The target is the ribosomal silencing factor RsfS, a bacterial protein that keeps the two ribosomal subunits from joining. The site in question is a largely hydrophobic face of its beta sheet, together with the helices and loops around it.

Target sequence: MRAPTLAKRIAELTLSKKAQDVVIMDLRGLTSIADFFVVCSADSDPQVRAIADAVEEGMDKKGSVPWHRESGSANWVLLDYVDVVLHVFHKNTRPFYNLEKLWGDAVFEHVSDEKPAPAKTRSRTARPAAKAKPRRRIAS

The binder is a nanobody that starts as: EVQLVESGGGLVQPGRSLTLSCAASGFTVSDYPMGWYRQAPGKQRELVAAIRDENLYYADSVKGRFTISRDNAKNSIYLQMNSLRPEDTALYYCAAINLYRPRLYWGQGTQVTVSS

In silico complex, binder last:
Amino acid sequence: MRAPTLAKRIAELTLSKKAQDVVIMDLRGLTSIADFFVVCSADSDPQVRAIADAVEEGMDKKGSVPWHRESGSANWVLLDYVDVVLHVFHKNTRPFYNLEKLWGDAVFEHVSDEKPAPAKTRSRTARPAAKAKPRRRIAS
Amino acid sequence: EVQLVESGGGLVQPGRSLTLSCAASGFTVSDYPMGWYRQAPGKQRELVAAIRDENLYYADSVKGRFTISRDNAKNSIYLQMNSLRPEDTALYYCAAINLYRPRLYWGQGTQVTVSS
């Protein structure tokens, strides 16, 4: 599955458990770490897990398993599908991590289950060079 | 070889204080968000406090009682826990957070028990 299609599929699966503020961040051209992040919010720690579980189950039905799932934290679960990484945050902690500011040069697409406008207009196409780049490494 | 080693846990009476320490190796603590998490029996790990550059986060349950700090010279973070309550009893973990290739790295934990 190509990375843009994978990102949209993952974003849609998050909405099945009522994820809020779902954003696809296009990182292509900014970093080699991943092509996209999908970022969303939950109102409670159980909902964080429910959203992550729904995505993992829905992707498994399509023959995809994550490279890595970080689920040792109640407030933040991530699913790493290599080209696309899903981040599910408790709404109160999402602003501390602030991936949107870290990757402010990314192209952002907001996803909702309300009927969309045609895909003609993106809300952000701001064009500075890649400011956010992975400089930090943690050895496993 | 990321390594995080917690220390400073113990048994204390309600209302007392403890300082937890986390010594890091394999990376520089100022380069990554760092946090303290806790896990009570039968519960998931919850974020208690976190530090990133100059930004701090505290869970509502500990705000005003706990203080996270970082000492770059010792490559360590600390959690000062004041006015401890029985509900603060948990296994406390230090964590490092890589936001770029995202994952969490965990220490082994240090036990804090608050009881009469």
């Amino acid at each position: 599955m190509r990375a843009p299609t994978l990102a949209k599929r993952i974003a849609e699966l998050t909405l099945s458990k009522k994820a809020q503020d779902v954003v696809i961040m296009d990182l292509r051209g900014l970093t080699s770490i991943a092509d996209f992040f999908v970022v969303c919010s939950a109102d409670s720690d159980p909902q964080v897990r429910a959203i992550a579980d729904a995505v993992e189950e829905g992707m498994d039905k399509k023959g995809s398993v994550p490279w890595h799932r970080e689920s040792g934290s109640a407030n933040w679960v991530l699913l790493d599908y290599v080209d696309v990484v899903l981040h599910v945050f408790h709404k109160n902690t999402r602003p501390f991590y602030n991936l949107e500011k870290l990757w402010g040069d990314a192209v952002f697409e907001h996803v909702s289950d309300e009927k969309p406008a045609p895909a003609k207009t993106r809300s952000r196409t701001a064009r500075p060079a890649a400011k956010a780049k992975p400089r930090r490494r943690i050895a496993s | 070889e990321v390594q995080l080693v917690e220390s400073g846990g113990g048994l204390v009476q309600p209302g007392r204080s403890l300082t937890l320490s986390c010594a890091a190796s394999g990376f520089t603590v100022s380069d990554y968000p760092m946090g303290w998490y806790r896990q009570a029996p039968g519960k998931q790990r919850e974020l208690v406090a976190a530090i990133r550059d100059e930004n701090l986060y505290y869970a509502d349950s500990v705000k005003g009682r706990f203080t996270i700090s970082r000492d770059n010279a010792k490559n360590s973070i600390y959690l000062q826990m004041n006015s401890l309550r029985p509900e603060d009893t948990a296994l406390y973990y230090c964590a490092a957070i890589n936001l770029y290739r995202p994952r969490l790295y965990w220490g082994q934990g240090t036990q804090v028990t608050v009881s009469s």

Numbering runs sequentially along each chain, without an antibody scheme. All structures and outcomes here are computed, and none has been tested experimentally. Each design makes one or two swaps in the template, the best binder so far, and is compared with it.

Binder Tyr100, in CDR3, rests against target Leu102 and Trp103. Is Tyr100Val expected to increase affinity?

Prediction: Yes, an increase is expected, and this becomes the template. Valine only grazes target Ile33 and Leu102, so added contact does not explain the gain. The bulky ring may have been awkward to accommodate.

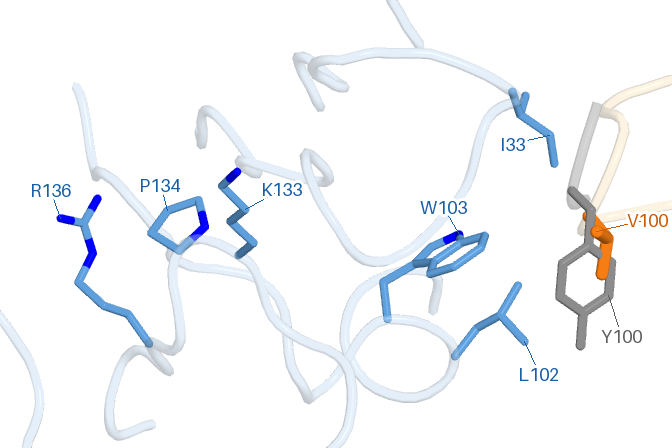
Tyr100Val near target Ile33, Leu102 and Trp103, with the old side chain gray, the new one orange and target residues blue. Each close-up shows one of several predicted models, with close polar atoms joined by dashes; the text goes by what most predictions agree on, which may be fewer bonds.

Binder Ile97, in CDR3, touches target Trp76 and Tyr97. Should the Ile97Phe design bind worse than the template?

Prediction: Yes, it is predicted to bind far worse. Phenylalanine reaches the same partners, but binder Leu47, Pro102 and Trp106 lose contacts, even as binder Leu99 gains target Leu102. The ring probably crowds a space that suits isoleucine.

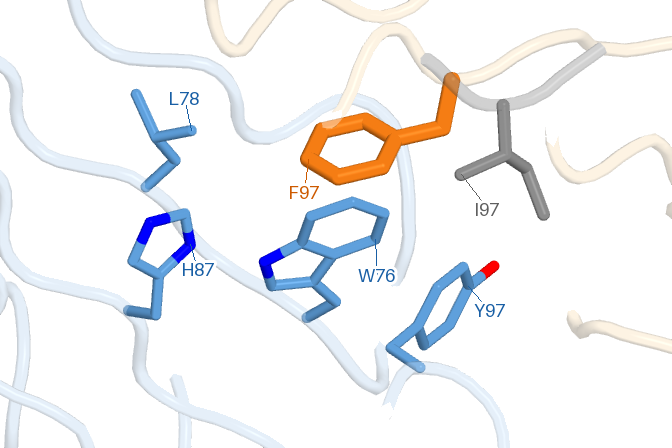
Ile97Phe among target Trp76, Leu78, His87 and Tyr97.

Binder Tyr57, in CDR2, lies across target Asn92, Thr93 and Phe96. Should we worry that Tyr57Asn might wreck binding?

Prediction: Yes, binding is predicted to worsen sharply. Asparagine keeps only target Phe96, suggesting that a short polar group cannot replace the ring's broad surface.

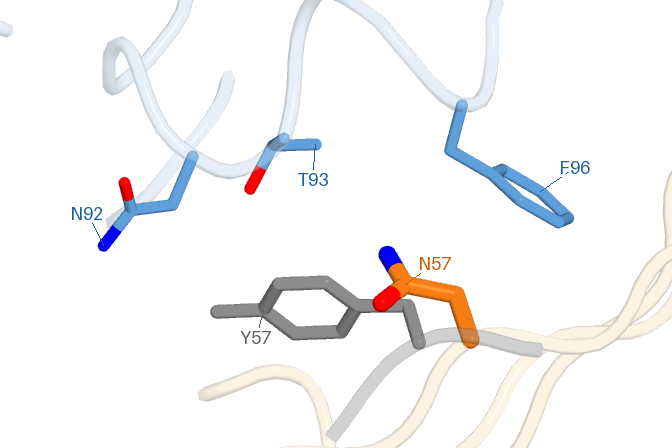
Tyr57Asn beside target Asn92, Thr93 and Phe96.

Binder Pro102, in CDR3, meets Trp76, Leu78 and His87 on the target's sheet. Is Pro102Ile expected to raise affinity?

Prediction: No; a decrease is expected. Isoleucine trades target Trp76 for Ile33, Phe37 and Val85, while binder Leu47, Arg101 and Trp106 lose contacts. In this template, the wider reach may cost fit elsewhere.

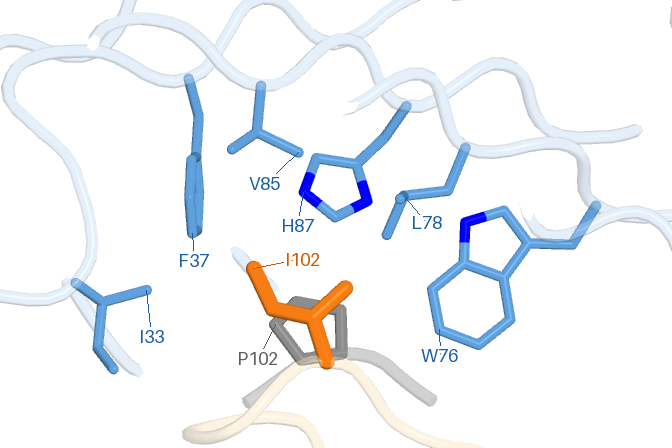
Pro102Ile with target Ile33, Phe37, Trp76, Leu78, Val85 and His87.

Binder Ala50, in CDR2, sits against target Phe96, and binder Val100 brushes target Ile33 and Leu102. Should Ala50Lys/Val100Phe bind worse than the template?

Prediction: Yes, far worse binding is expected, and the binder cannot be placed reliably. A charge pressed against target Phe96 or renewed bulk at binder position 100 could each be responsible.

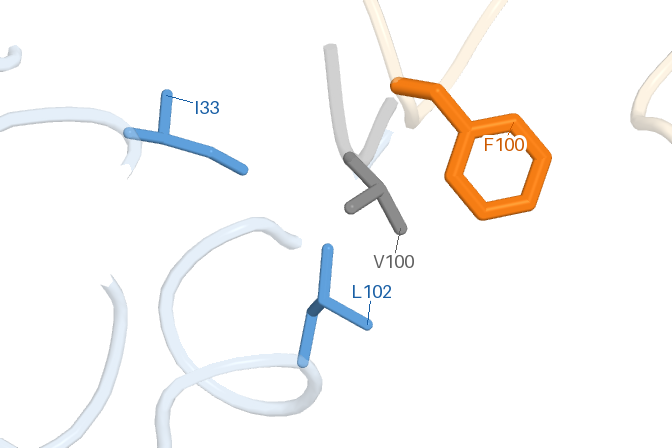
Val100Phe, with the variant laid onto the earlier pose, near target Ile33 and Leu102.

Binder Leu56, in CDR2, makes only glancing contact with target Phe96. Is there reason to fear Leu56Ile?

Prediction: No, it seems to leave predicted binding alone, and the template stays. Isoleucine has no lasting target contact, so this conservative swap probably has little to disturb.

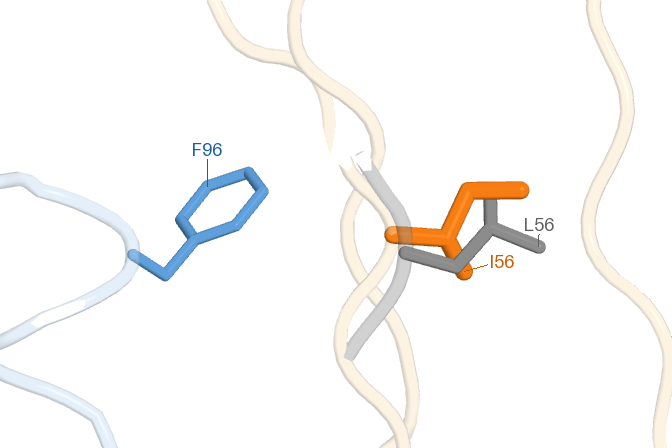
Leu56Ile near target Phe96.

Binder Leu104, in CDR3, leans on target Glu70 and Trp76. Is Leu104Phe expected to increase affinity?

Prediction: Yes, an increase is expected, and the swap joins the template. The ring keeps both partners and adds target Ser73. Binder Pro33, Asn55 and Leu99 gain target Tyr97, Phe96 and Trp76 respectively, though binder Pro102 leaves that tryptophan. A flat aromatic face plausibly covers this patch better than leucine does.

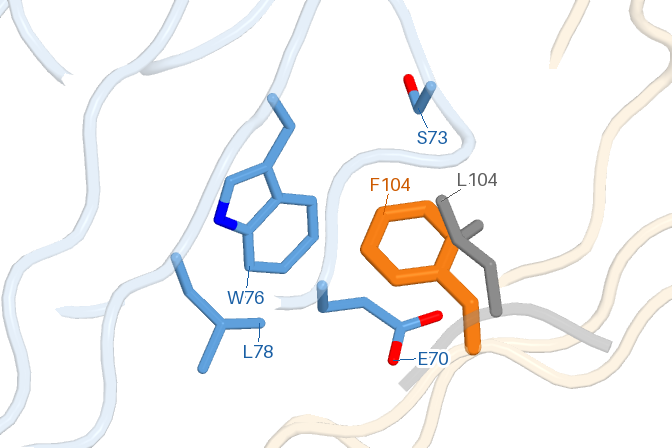
Leu104Phe with target Glu70, Ser73, Trp76 and Leu78.

Binder Ile51, in CDR2, scarcely reaches target Phe96. Should Ile51Trp bind less well than the template?

Prediction: Yes, its computed binding is far weaker. Tryptophan still only skims target Phe96, and binder Pro33 loses target Tyr97. This position usually faces a nanobody's core, where a large ring could distort the neighboring loops.

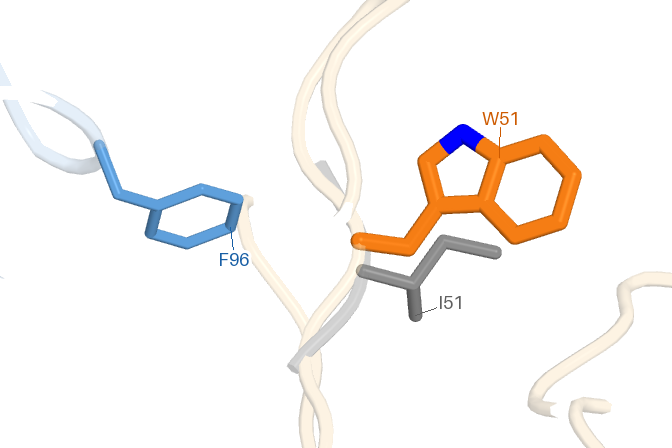
Ile51Trp near target Phe96.

Binder Ser30, in CDR1, has no regular partner, while Tyr105, in CDR3, touches Ile138 in the target's tail. Might Ser30Gln/Tyr105Glu damage binding?

Prediction: Yes, binding is predicted to worsen greatly. Neither new residue holds the target, binder Phe104 and Trp106 lose target Ser73, and binder Pro102 loses target Phe37. Removing the tyrosine may unsettle CDR3, although neither swap is tested alone.

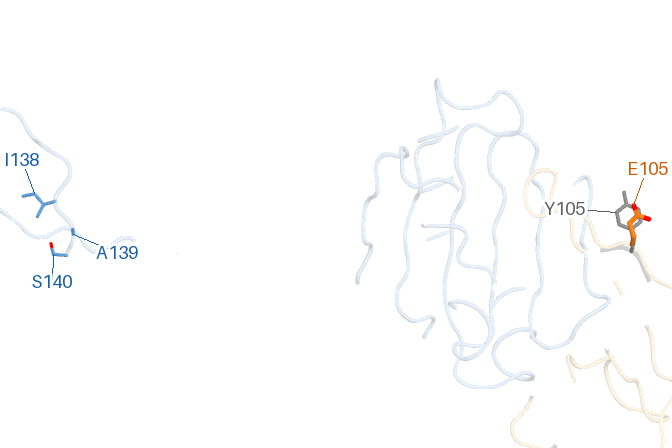
Tyr105Glu beside target Ile138, Ala139 and Ser140.

Binder Asn55, in CDR2, touches target Phe96, and binder Phe104 covers target Glu70, Ser73 and Trp76. Is Asn55Phe/Phe104Arg expected to strengthen binding?

Prediction: No; a large decrease is expected, with no dependable binding arrangement. Arginine could in principle pair with target Glu70, but it may replace the hydrophobic ring poorly. The added bulk at binder position 55 could also be to blame.

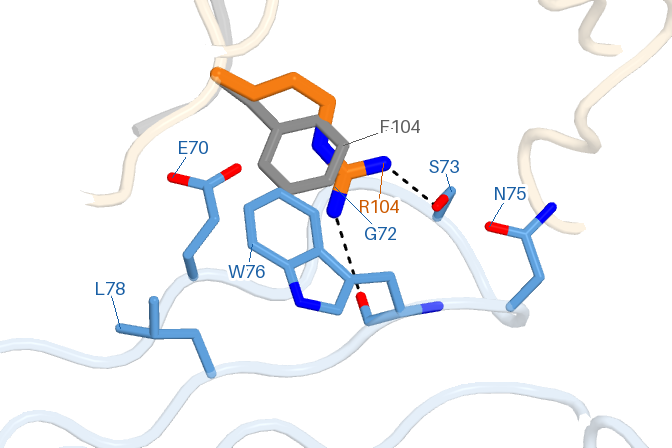
Phe104Arg with target Glu70, Ser73, Trp76 and Leu78.

Binder Tyr32, in CDR1, hydrogen bonds to the backbone of target Arg136 and touches target Ile138. Should Tyr32Trp bind worse than the template?

Prediction: No, predicted binding is about the same, and the template is unchanged. Tryptophan lets go of the tail, while binder Tyr37 gains a hydrogen bond to target Asn75. Either these changes offset each other or those tail contacts contribute little.

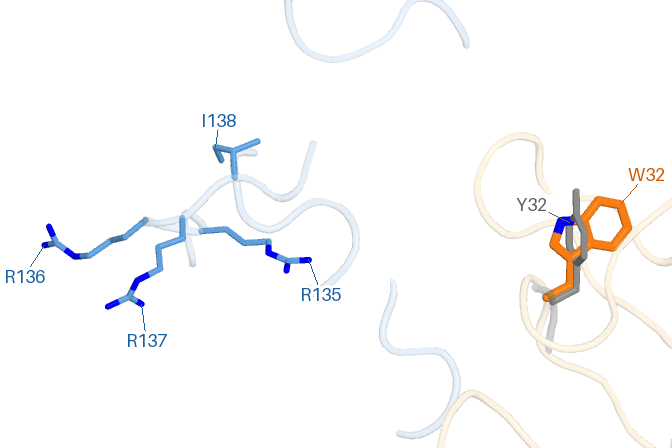
Tyr32Trp near target Arg135, Arg136, Arg137 and Ile138.

Binder Asp53, in CDR2, makes no consistent contact with the target. Should Asp53Arg worry us?

Prediction: Yes, modelled binding is far worse, and no trustworthy complex emerges. Direct contacts do not explain this. Reversing the charge might disturb CDR2 beside binder Arg52, or repel the target's basic tail.

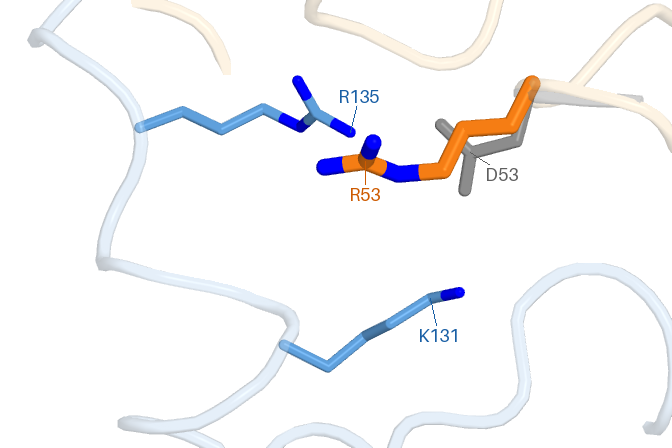
Asp53Arg, with the variant laid onto the earlier pose, near target Lys131 and Arg135.

Binder Phe104 lies against target Glu70, Ser73 and Trp76. Is Phe104Pro expected to increase affinity?

Prediction: No; a large decrease is expected, and the binder's placement becomes uncertain. Proline offers less surface than leucine or phenylalanine and restricts the backbone, so it probably harms both the packing and the shape of CDR3.

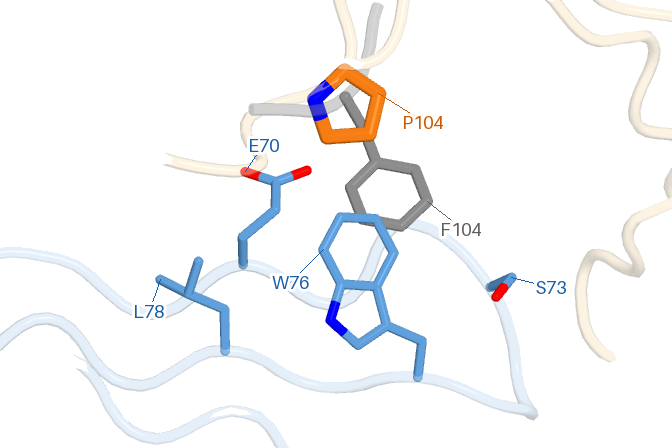
Phe104Pro with target Glu70, Ser73, Trp76 and Leu78.

Binder Tyr57 spans target Asn92, Thr93 and Phe96, and binder Pro102 now meets target Phe37, Leu78 and His87. Should Tyr57Phe/Pro102Ile bind worse than the template?

Prediction: No, it is predicted to bind better, and both swaps are carried forward. Phenylalanine keeps the tyrosine's partners, and isoleucine adds target Ile33 to the proline's. Binder Arg45 gains a hydrogen bond to the backbone of target Gly72, and binder Val100 settles against target Leu102. Against that, binder Leu99 and Phe104 shed contacts, and binder Glu46 nears the like-charged target Asp45.

Pro102Ile alone lowers predicted binding in an earlier template. The gain here could come from Tyr57Phe, from the pairing, or from isoleucine fitting better once binder Phe104 is present.

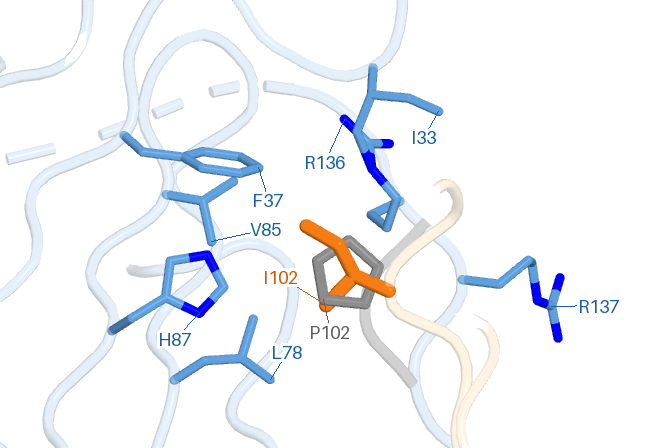
Pro102Ile among target Ile33, Phe37, Leu78, Val85 and His87.

Binder Asn55 touches target Phe96, and binder Leu99, in CDR3, touches target Trp76. Could Asn55Gln/Leu99Trp spoil binding?

Prediction: Yes, binding is predicted to fall steeply. Glutamine keeps target Phe96, and tryptophan adds target Leu99 and Leu102, but the whole binder shifts. Its Arg103 reaches target His68, while its Val100 and Ile102 lose target Leu102 and His87 respectively. The extra bulk may lever it out of place, though the swaps cannot be judged separately.

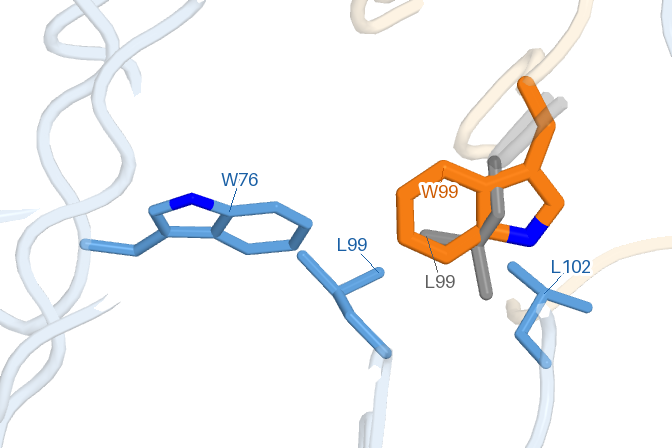
Leu99Trp, with the old binder laid onto the new pose, beside target Trp76, Leu99 and Leu102.

The methyl group of binder Ala50 rests on target Phe96. Is Ala50Leu expected to raise affinity?

Prediction: No; a decrease is expected. Leucine touches both target Phe96 and Tyr97, and binder Leu99 regains that tyrosine. However, binder Pro33 loses it, and binder Ile102 loses target Ile33. A small residue here probably lets the surrounding surfaces close together.

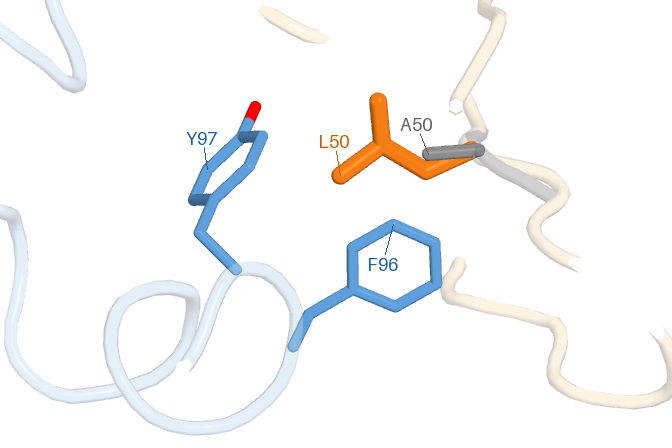
Ala50Leu beside target Phe96 and Tyr97.

Binder Arg101, in CDR3, just brushes target Ile33. Should Arg101Ile bind worse than the template?

Prediction: No, about the same binding is expected, and the swap is not kept. Isoleucine sits more fully on target Ile33, and a backbone hydrogen bond forms with target Arg137. Binder Val100 loses target Leu102 and binder Ile102 loses target Ile33, so gains and losses may cancel.

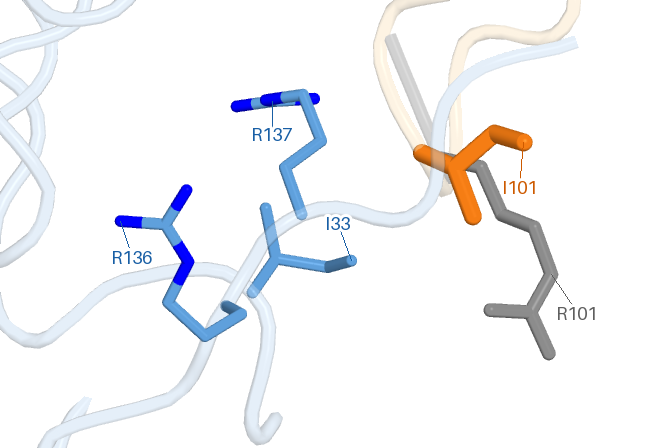
Arg101Ile near target Ile33, Arg136 and Arg137.

The best design overall is Tyr57Phe/Tyr100Val/Pro102Ile/Leu104Phe. It is predicted to bind far better than the start, and its interface is modelled with confidence.

Final sequence: EVQLVESGGGLVQPGRSLTLSCAASGFTVSDYPMGWYRQAPGKQRELVAAIRDENLFYADSVKGRFTISRDNAKNSIYLQMNSLRPEDTALYYCAAINLVRIRFYWGQGTQVTVSS

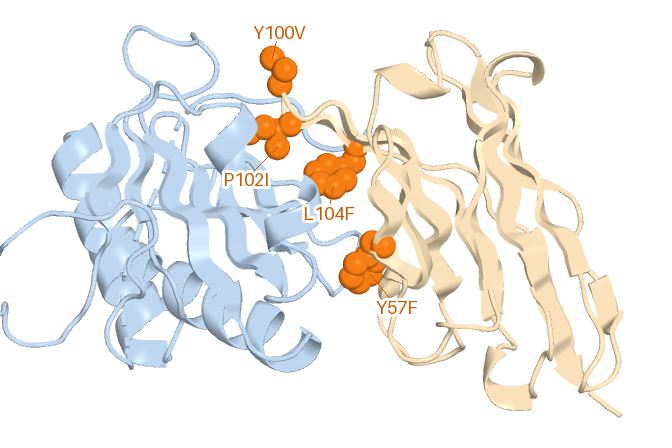
The final complex, with the target pale blue, the binder pale orange and the side chains that differ from the start as orange spheres.

The predictions favor a binder that covers two adjoining hydrophobic patches with side chains of well-matched size. Around target Trp76 and Leu78, that means aliphatic Ile97 and Leu99 in CDR3, with an aromatic Phe104. A compact valine is preferred to tyrosine at binder position 100, while isoleucine at 102 is supported only alongside binder Phe57 and Phe104.

Around target Phe96, the predictions favor a small Ala50 and an aromatic ring at 57 in CDR2, where the hydroxyl appears dispensable. Binder Arg52 hydrogen bonds to the target's backbone there, and framework Tyr37, Arg45 and Trp106 hold the target's Gly72 to Ala74 loop, though no swap tests these residues.

The predictions argue against extra bulk at binder positions 50, 51 and 97, a short polar residue at 57, proline at 104 and arginine at 53. They favor hydrophobic surface that fits without displacing its neighbors, along with care for residues such as binder Ile51 and Asp53, which hardly touch the target yet appear to support the interface.